# Nanobody designs against an Hpt domain-containing protein

The target is an Hpt domain-containing protein from the Terrabacteria group.

Target sequence: MIVLDELKVVDVSFALDLIGGNDQIYHKVVAVFLENQSHLIEEIEKKLEEDMDEVRILVHTCKGISKNLGSVQLYEVSRLFEDAIIKRNHDLISRYFKQFSSIFSQVLKELKIIQMQNN

Starting nanobody, numbered sequentially along the chain: QVQLVESGGALVQPGGSLRLSCAASGFLVSRYVVRWYRQAPGKEREWVAGMIGFTGLTSYEDSVKGRFTISRDDARNTVYLQMNSLKPEDTAVYYCNVLGSRDYWGQGTQVTVSS

The predicted pose of the binder on its target:
Amino acid sequence: MIVLDELKVVDVSFALDLIGGNDQIYHKVVAVFLENQSHLIEEIEKKLEEDMDEVRILVHTCKGISKNLGSVQLYEVSRLFEDAIIKRNHDLISRYFKQFSSIFSQVLKELKIIQMQNN
Amino acid sequence: QVQLVESGGALVQPGGSLRLSCAASGFLVSRYVVRWYRQAPGKEREWVAGMIGFTGLTSYEDSVKGRFTISRDDARNTVYLQMNSLKPEDTAVYYCNVLGSRDYWGQGTQVTVSS
């Protein structure tokens, strides 16, 4: 059983609605994300000064996954961050990266809780 | 059941101020994205302001930036839109929205800015 009331940035019921209520598919999505995306912040940090187009792609990918994880807040901050990158608005890029990092870290924490409770 | 109820719309003079409220139930405003939209007669509904619940990050459409402020009261589960320096162009029905698996909307509250 997944504990929904303690989560702040992940809504499991929201994610299950998107995928037809299949708990096993959702837990596979979570496991793949944790395997492949846990170091995203470090990857972005490396590329912010050198390859803003690659940063945009990384953020866009995270935005695309966010609702399937159950995080509309990660979706929205990713959208704001990507838009700032597209416009090359350096003040907003810095501000939204900080917010993105905060929300992303909380999402990782909550997904690990979800994964542990499934085991 | 997600429910959003807007209030506080009124007739005000240009240059005046008004505070709108959006009382939410069925979800916590501190855990979701709550937004204000508006729709003037004959126009499309447009985004005005938003707040990300976890961090409190606010964002604004360019024409209201500096004049409008989104805020919230977590104890009352209510989001506010403080509108200052109102212009006739701000005349519209104002809607509260929460971003979810689908968008949820309130019924709206009328703001009229006129001499």

All structures here are computed rather than measured, so every effect on binding is a prediction.

## 1. Positions 32 and 57

Swapping tyrosine 32 to leucine and leucine 57 to histidine is predicted to impair binding. The starting design hydrogen-bonds to the target's Asp11 through Tyr32 in CDR1, and touches the target's Tyr96 and Gln99 through Leu57 in CDR2. The variant has no reliable pose, though leucine plainly lacks tyrosine's hydrogen-bonding hydroxyl.

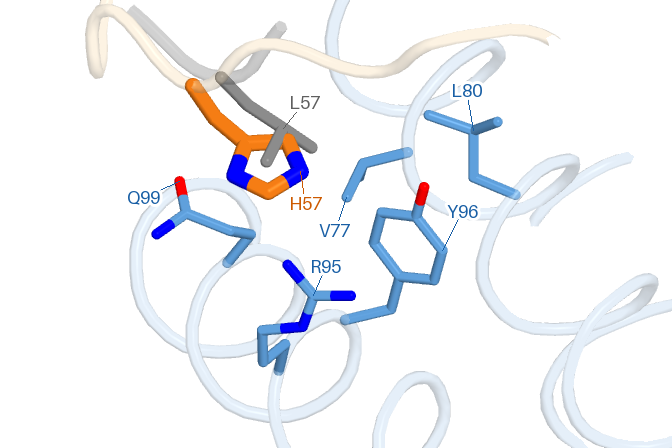
Leucine 57 to histidine near the target's Tyr96 and Gln99, with the old side chain gray, the new one orange and target residues blue. In every panel, a dashed line is a polar contact in that particular model; some don't hold up in repeat predictions, and the text doesn't count them.

## 2. Positions 52 and 53

With isoleucine 52 to glutamine and glycine 53 to leucine, the modelled interaction gets much weaker. In CDR2, Ile52 lies against the target's Gln73, Glu76, Val77 and Ile103, while the Gly53 backbone hydrogen-bonds to that same Gln73. The variant cannot be placed reliably; added polarity or added bulk could be responsible.

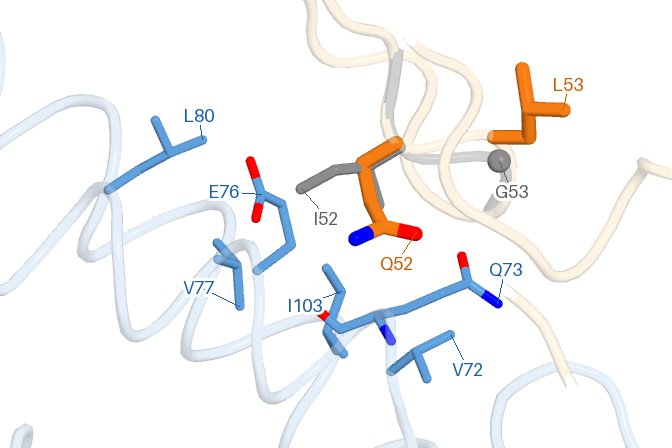
Isoleucine 52 to glutamine and glycine 53 to leucine, laid onto the earlier pose near the target's Gln73, Glu76 and Val77.

## 3. Positions 57 and 99

Changing leucine 57 to asparagine and leucine 99 to tyrosine has a strongly negative predicted effect. Leu99 in CDR3 rests on the target's Val72 and Tyr75. Both swaps put polar groups where leucines meet the target, which may explain why no dependable pose emerges.

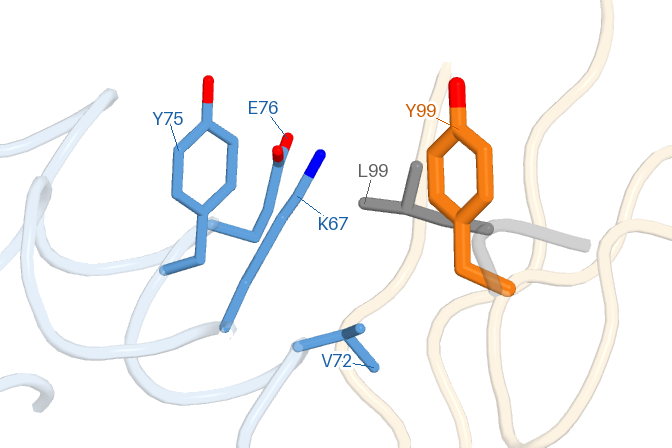
Leucine 99 to tyrosine beside the target's Lys67, Val72 and Tyr75.

## 4. Position 54

The design with phenylalanine 54 to glycine far outperforms the start in silico and becomes the running best. Phe54 in CDR2 contacts the target's Lys8, Val9 and Gln106, with a backbone hydrogen bond to Gln73; glycine only grazes Lys8. Elsewhere, the binder's Leu57 shifts from the target's Tyr96 to Ile103, and its Thr55 loses a hydrogen bond to the target's Gln99. Lost contacts do not explain a gain, but a smaller, more flexible residue may let the loop settle better.

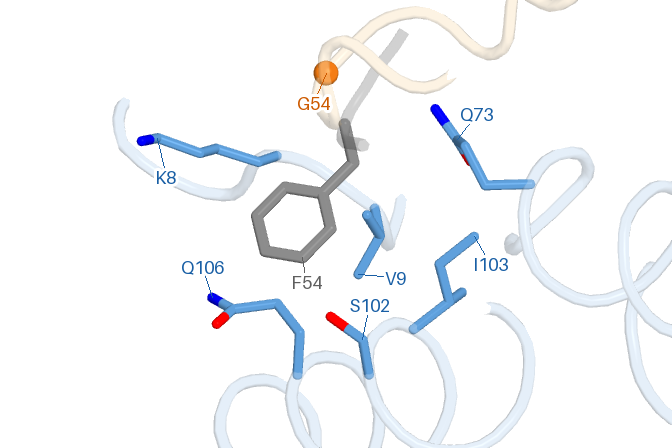
Phenylalanine 54 to glycine near the target's Lys8, Val9, Gln73 and Gln106.

## 5. Position 100

Swapping glycine 100 to lysine leaves predicted binding about the same, and the running best stands. This CDR3 glycine makes a backbone hydrogen bond to the target's Lys67. Lysine gives that up and brushes the target's Phe14, Lys67 and Val72, while the binder's Ser101 gains contact with Phe14, perhaps in compensation.

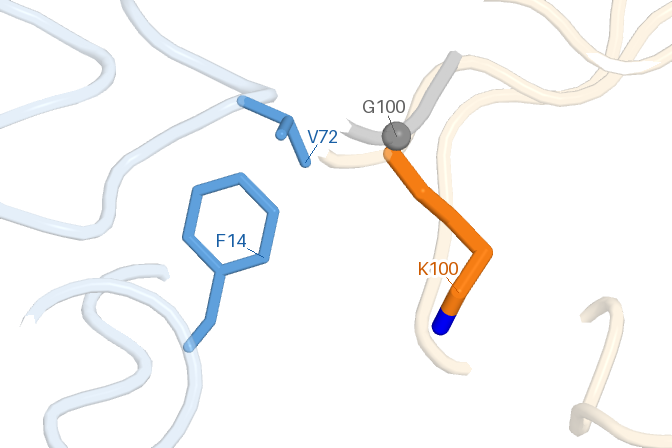
Glycine 100 to lysine beside the target's Phe14 and Val72.

## 6. Position 100

Glycine 100 to valine is predicted to impair binding severely. With no trustworthy pose, the fate of the bond to the target's Lys67 is unknown. Since lysine is tolerated, the likely problem is valine's branching next to the backbone rather than size alone.

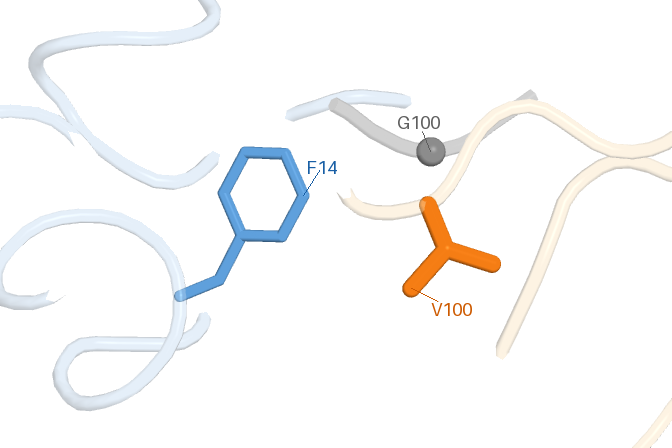
Glycine 100 to valine, laid onto the earlier pose near the target's Phe14.

## 7. Position 52

The predicted effect of isoleucine 52 to leucine is strongly negative. Isoleucine fits against the target's helix at Gln73, Glu76 and Val77, whereas the leucine design has no reliable placement. The two side chains match in size and hydrophobicity, so shape appears to matter here.

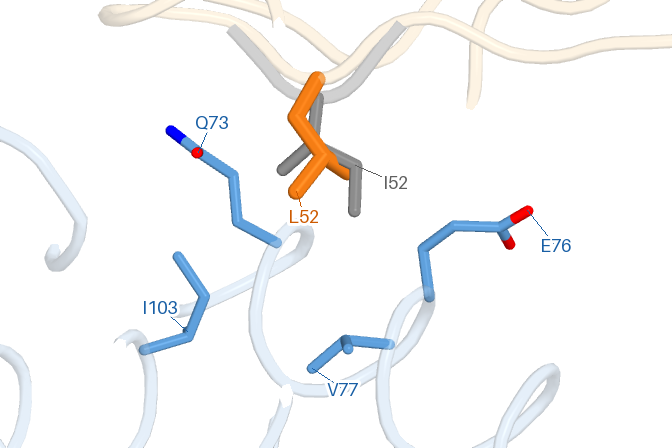
Isoleucine 52 to leucine among the target's Gln73, Glu76, Val77 and Ile103.

## 8. Positions 59 and 100

Together, serine 59 to threonine and glycine 100 to lysine are predicted to improve binding, and both carry forward. Position 59 in CDR2 moves from the target's Tyr96 to Leu80, a hydrophobic partner suited to threonine's extra methyl group. Lys100 now keeps the backbone bond to the target's Lys67. As lysine alone is neutral, the gain probably comes from threonine or from the pairing.

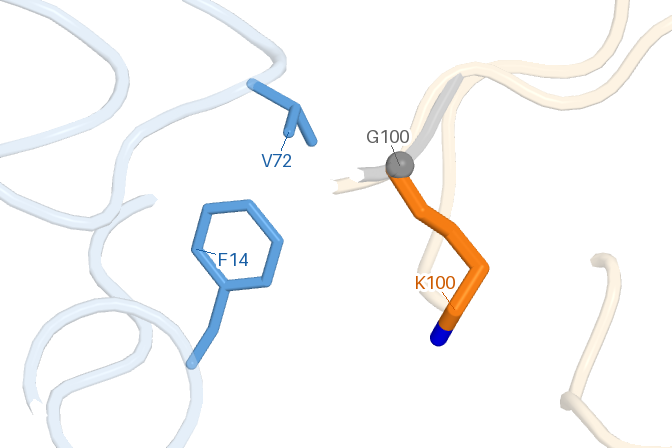
Glycine 100 to lysine, with the target's Phe14 and Val72.

## 9. Position 57

With leucine 57 to proline, the modelled interaction gets much weaker. Proline still touches the target's Gln99, but the binder loses Gly53's bond to the target's Gln73 and Thr55's contact with Ile103. The rigid ring probably distorts CDR2.

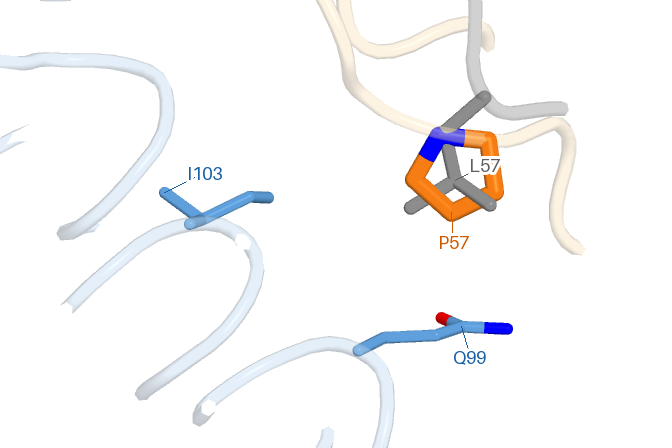
Leucine 57 to proline near the target's Gln99 and Ile103.

## 10. Positions 55 and 56

The design with threonine 55 to valine and glycine 56 to aspartate outperforms the running best in silico and replaces it. Thr55 touches the target's Gln73 and Ile103; valine keeps only Ile103, a good match for its nonpolar side chain. Position 56 makes no lasting contact before or after, but could influence loop shape, so neither swap can take sole credit.

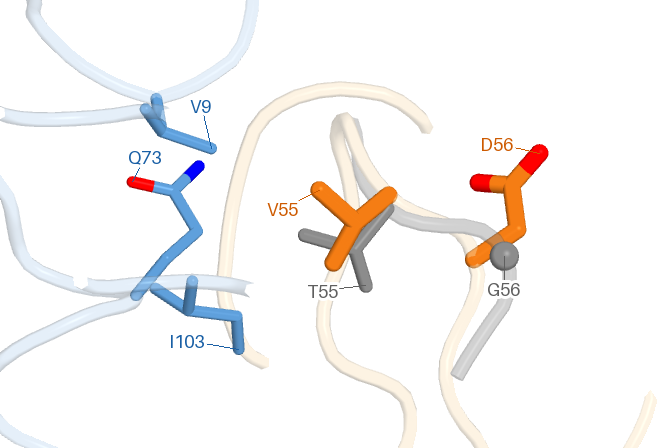
Threonine 55 to valine and glycine 56 to aspartate near the target's Val9, Gln73 and Ile103.

## 11. Positions 52 and 99

Swapping isoleucine 52 to tyrosine and leucine 99 to valine has a large negative predicted effect. The nanobody docks differently: position 52 leaves the target's Gln73 and Glu76 for Val29 and Ile65, and position 99 trades the target's Val72 and Tyr75 for Leu18, keeping Lys67. Tyrosine may be too large for the original site, or valine too short.

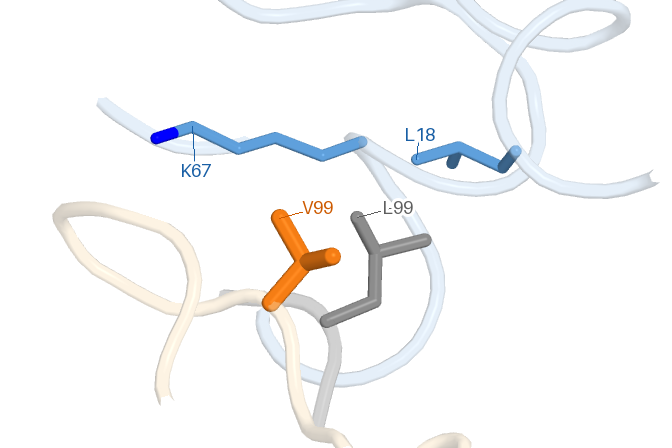
Leucine 99 to valine near the target's Leu18 and Lys67, with the old binder laid onto the new pose.

## 12. Position 53

The glycine 53 to tyrosine design underperforms badly in silico. The backbone bond to the target's Gln73 gives way to glancing contact with Lys8 and Gln73. The binder's Arg31 and Tyr32 also lose their bonds to the target's Gln73 and Asp11, suggesting that the ring pushes CDR1 out of place.

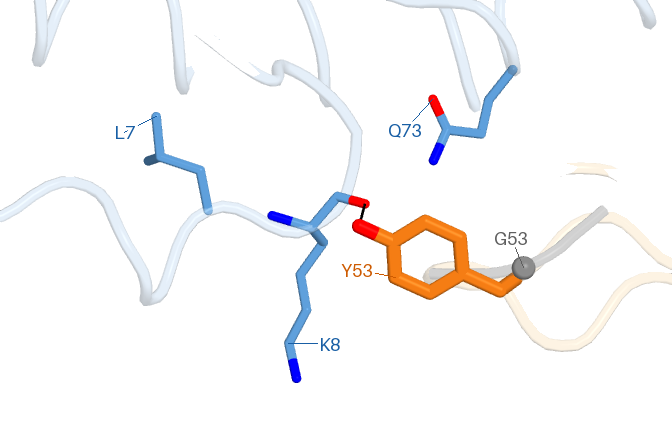
Glycine 53 to tyrosine beside the target's Leu7, Lys8 and Gln73.

## 13. Positions 32 and 52

Tyrosine 32 to tryptophan with isoleucine 52 to arginine is predicted to impair binding greatly, and the pose becomes uncertain. Tryptophan lacks the hydroxyl suited to the target's Asp11. Arginine could in principle pair with the target's Glu76, but may not fit in isoleucine's space.

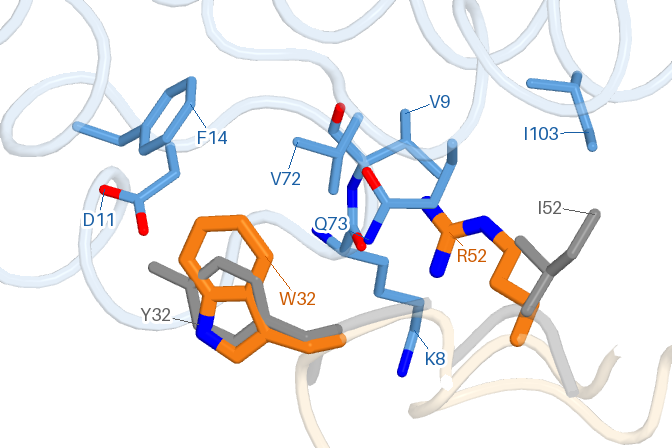
Tyrosine 32 to tryptophan and isoleucine 52 to arginine, laid onto the earlier pose near the target's Asp11, Val72 and Gln73.

## 14. Positions 54 and 101

After glycine 54 to leucine and serine 101 to tyrosine, the modelled interaction is far weaker. Gly54 skims the target's Lys8, and the Ser101 backbone bonds to the target's Lys67. No pose is dependable. Renewed bulk at 54 may hurt, as phenylalanine seems to, but the tyrosine could also be responsible.

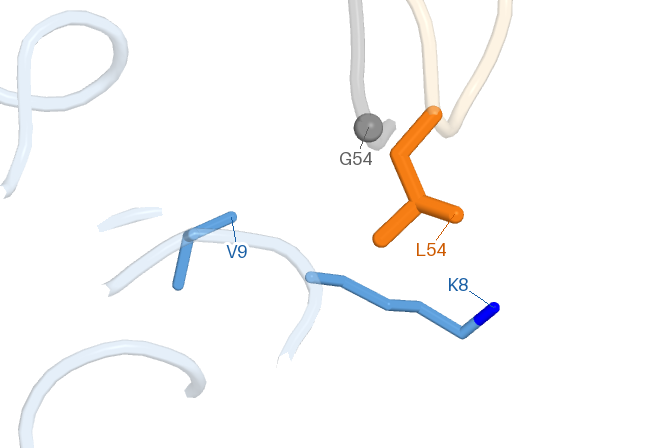
Glycine 54 to leucine, laid onto the earlier pose near the target's Lys8 and Val9.

## 15. Position 33

Valine 33 to tryptophan has a strongly negative predicted effect. This CDR1 valine nestles against the target's Val72 and Glu76. The variant finds no convincing pose, probably because the large indole ring has no room against that helix.

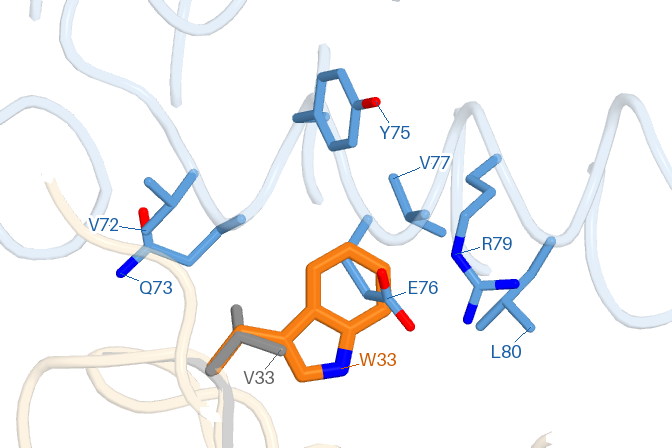
Valine 33 to tryptophan, laid onto the earlier pose near the target's Val72, Tyr75 and Glu76.

## 16. Positions 99 and 102

A design with leucine 99 to phenylalanine and arginine 102 to tyrosine underperforms by a wide margin in silico. Leu99 sits against the target's Lys67, Val72 and Tyr75, while Arg102 only brushes Lys67. The new pose is unreliable. The more involved position 99 is the likelier cause, though it is not changed alone.

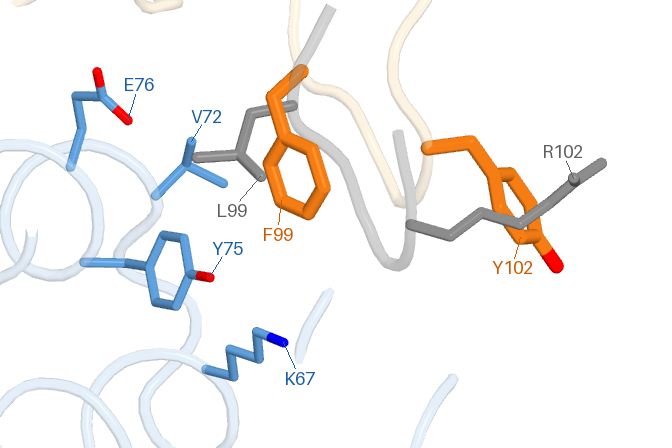
Leucine 99 to phenylalanine and arginine 102 to tyrosine near the target's Lys67, Val72 and Tyr75.

## 17. Position 53

Swapping glycine 53 to threonine makes the modelled interaction much weaker, with no credible pose. As with leucine and tyrosine, a side chain here may obstruct the backbone's close approach to the target's Gln73.

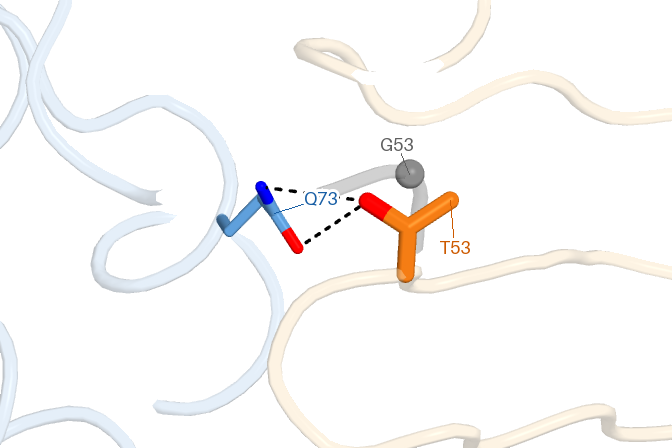
Glycine 53 to threonine beside the target's Gln73.

## 18. Positions 32 and 101

The predicted effect of tyrosine 32 to leucine with serine 101 to threonine is negative. Leu32 loses the bond to the target's Asp11 and finds no stable partner. Thr101 exchanges a backbone bond to the target's Lys67 for contact with Phe14 and Leu18. The binder's Ile52 regains the target's Ile103, but its Asp62 loses a salt bridge to the target's Arg95. The polar losses seem to outweigh the new packing.

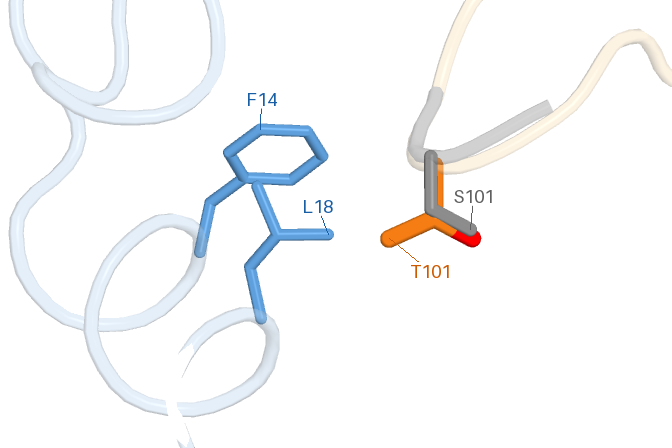
Serine 101 to threonine near the target's Phe14 and Leu18.

## What the target wants from a binder

Design 10 is the best overall and far outperforms the start in silico, with a confidently modelled interface. It carries Gly54, Val55, Asp56, Thr59 and Lys100.

Final sequence: QVQLVESGGALVQPGGSLRLSCAASGFLVSRYVVRWYRQAPGKEREWVAGMIGGVDLTTYEDSVKGRFTISRDDARNTVYLQMNSLKPEDTAVYYCNVLKSRDYWGQGTQVTVSS

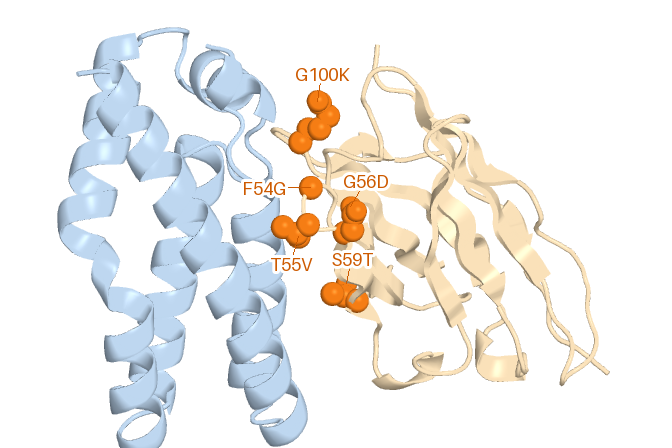
The final complex, with the target pale blue, the binder pale orange and side chains that differ from the start as orange spheres.

The predictions favor compact aliphatic side chains against the target's helix from Val72 to Leu80: the binder's Val33, Ile52 and Leu99. They also favor Leu57 at the target's Gln99 and, with less certainty, Val55 at Ile103 and Thr59 at Leu80.

Polar contacts frame this core. The binder's Tyr32 bonds to the target's Asp11, its Arg31 and Gly53 backbones to Gln73, and its Lys100 and Ser101 backbones to Lys67. The binder's Arg35 and Asp62 form salt bridges with the target's Glu76 and Arg95, and its Trp47 covers Leu80, though no swap tests these three.

Above all, the predictions favor glycine at binder positions 53 and 54. They argue against bulk at 33, proline at 57, valine at 100 and even a conservative replacement of Ile52. Every design that replaces Tyr32 or Leu99 also underperforms in silico, although always alongside a second swap.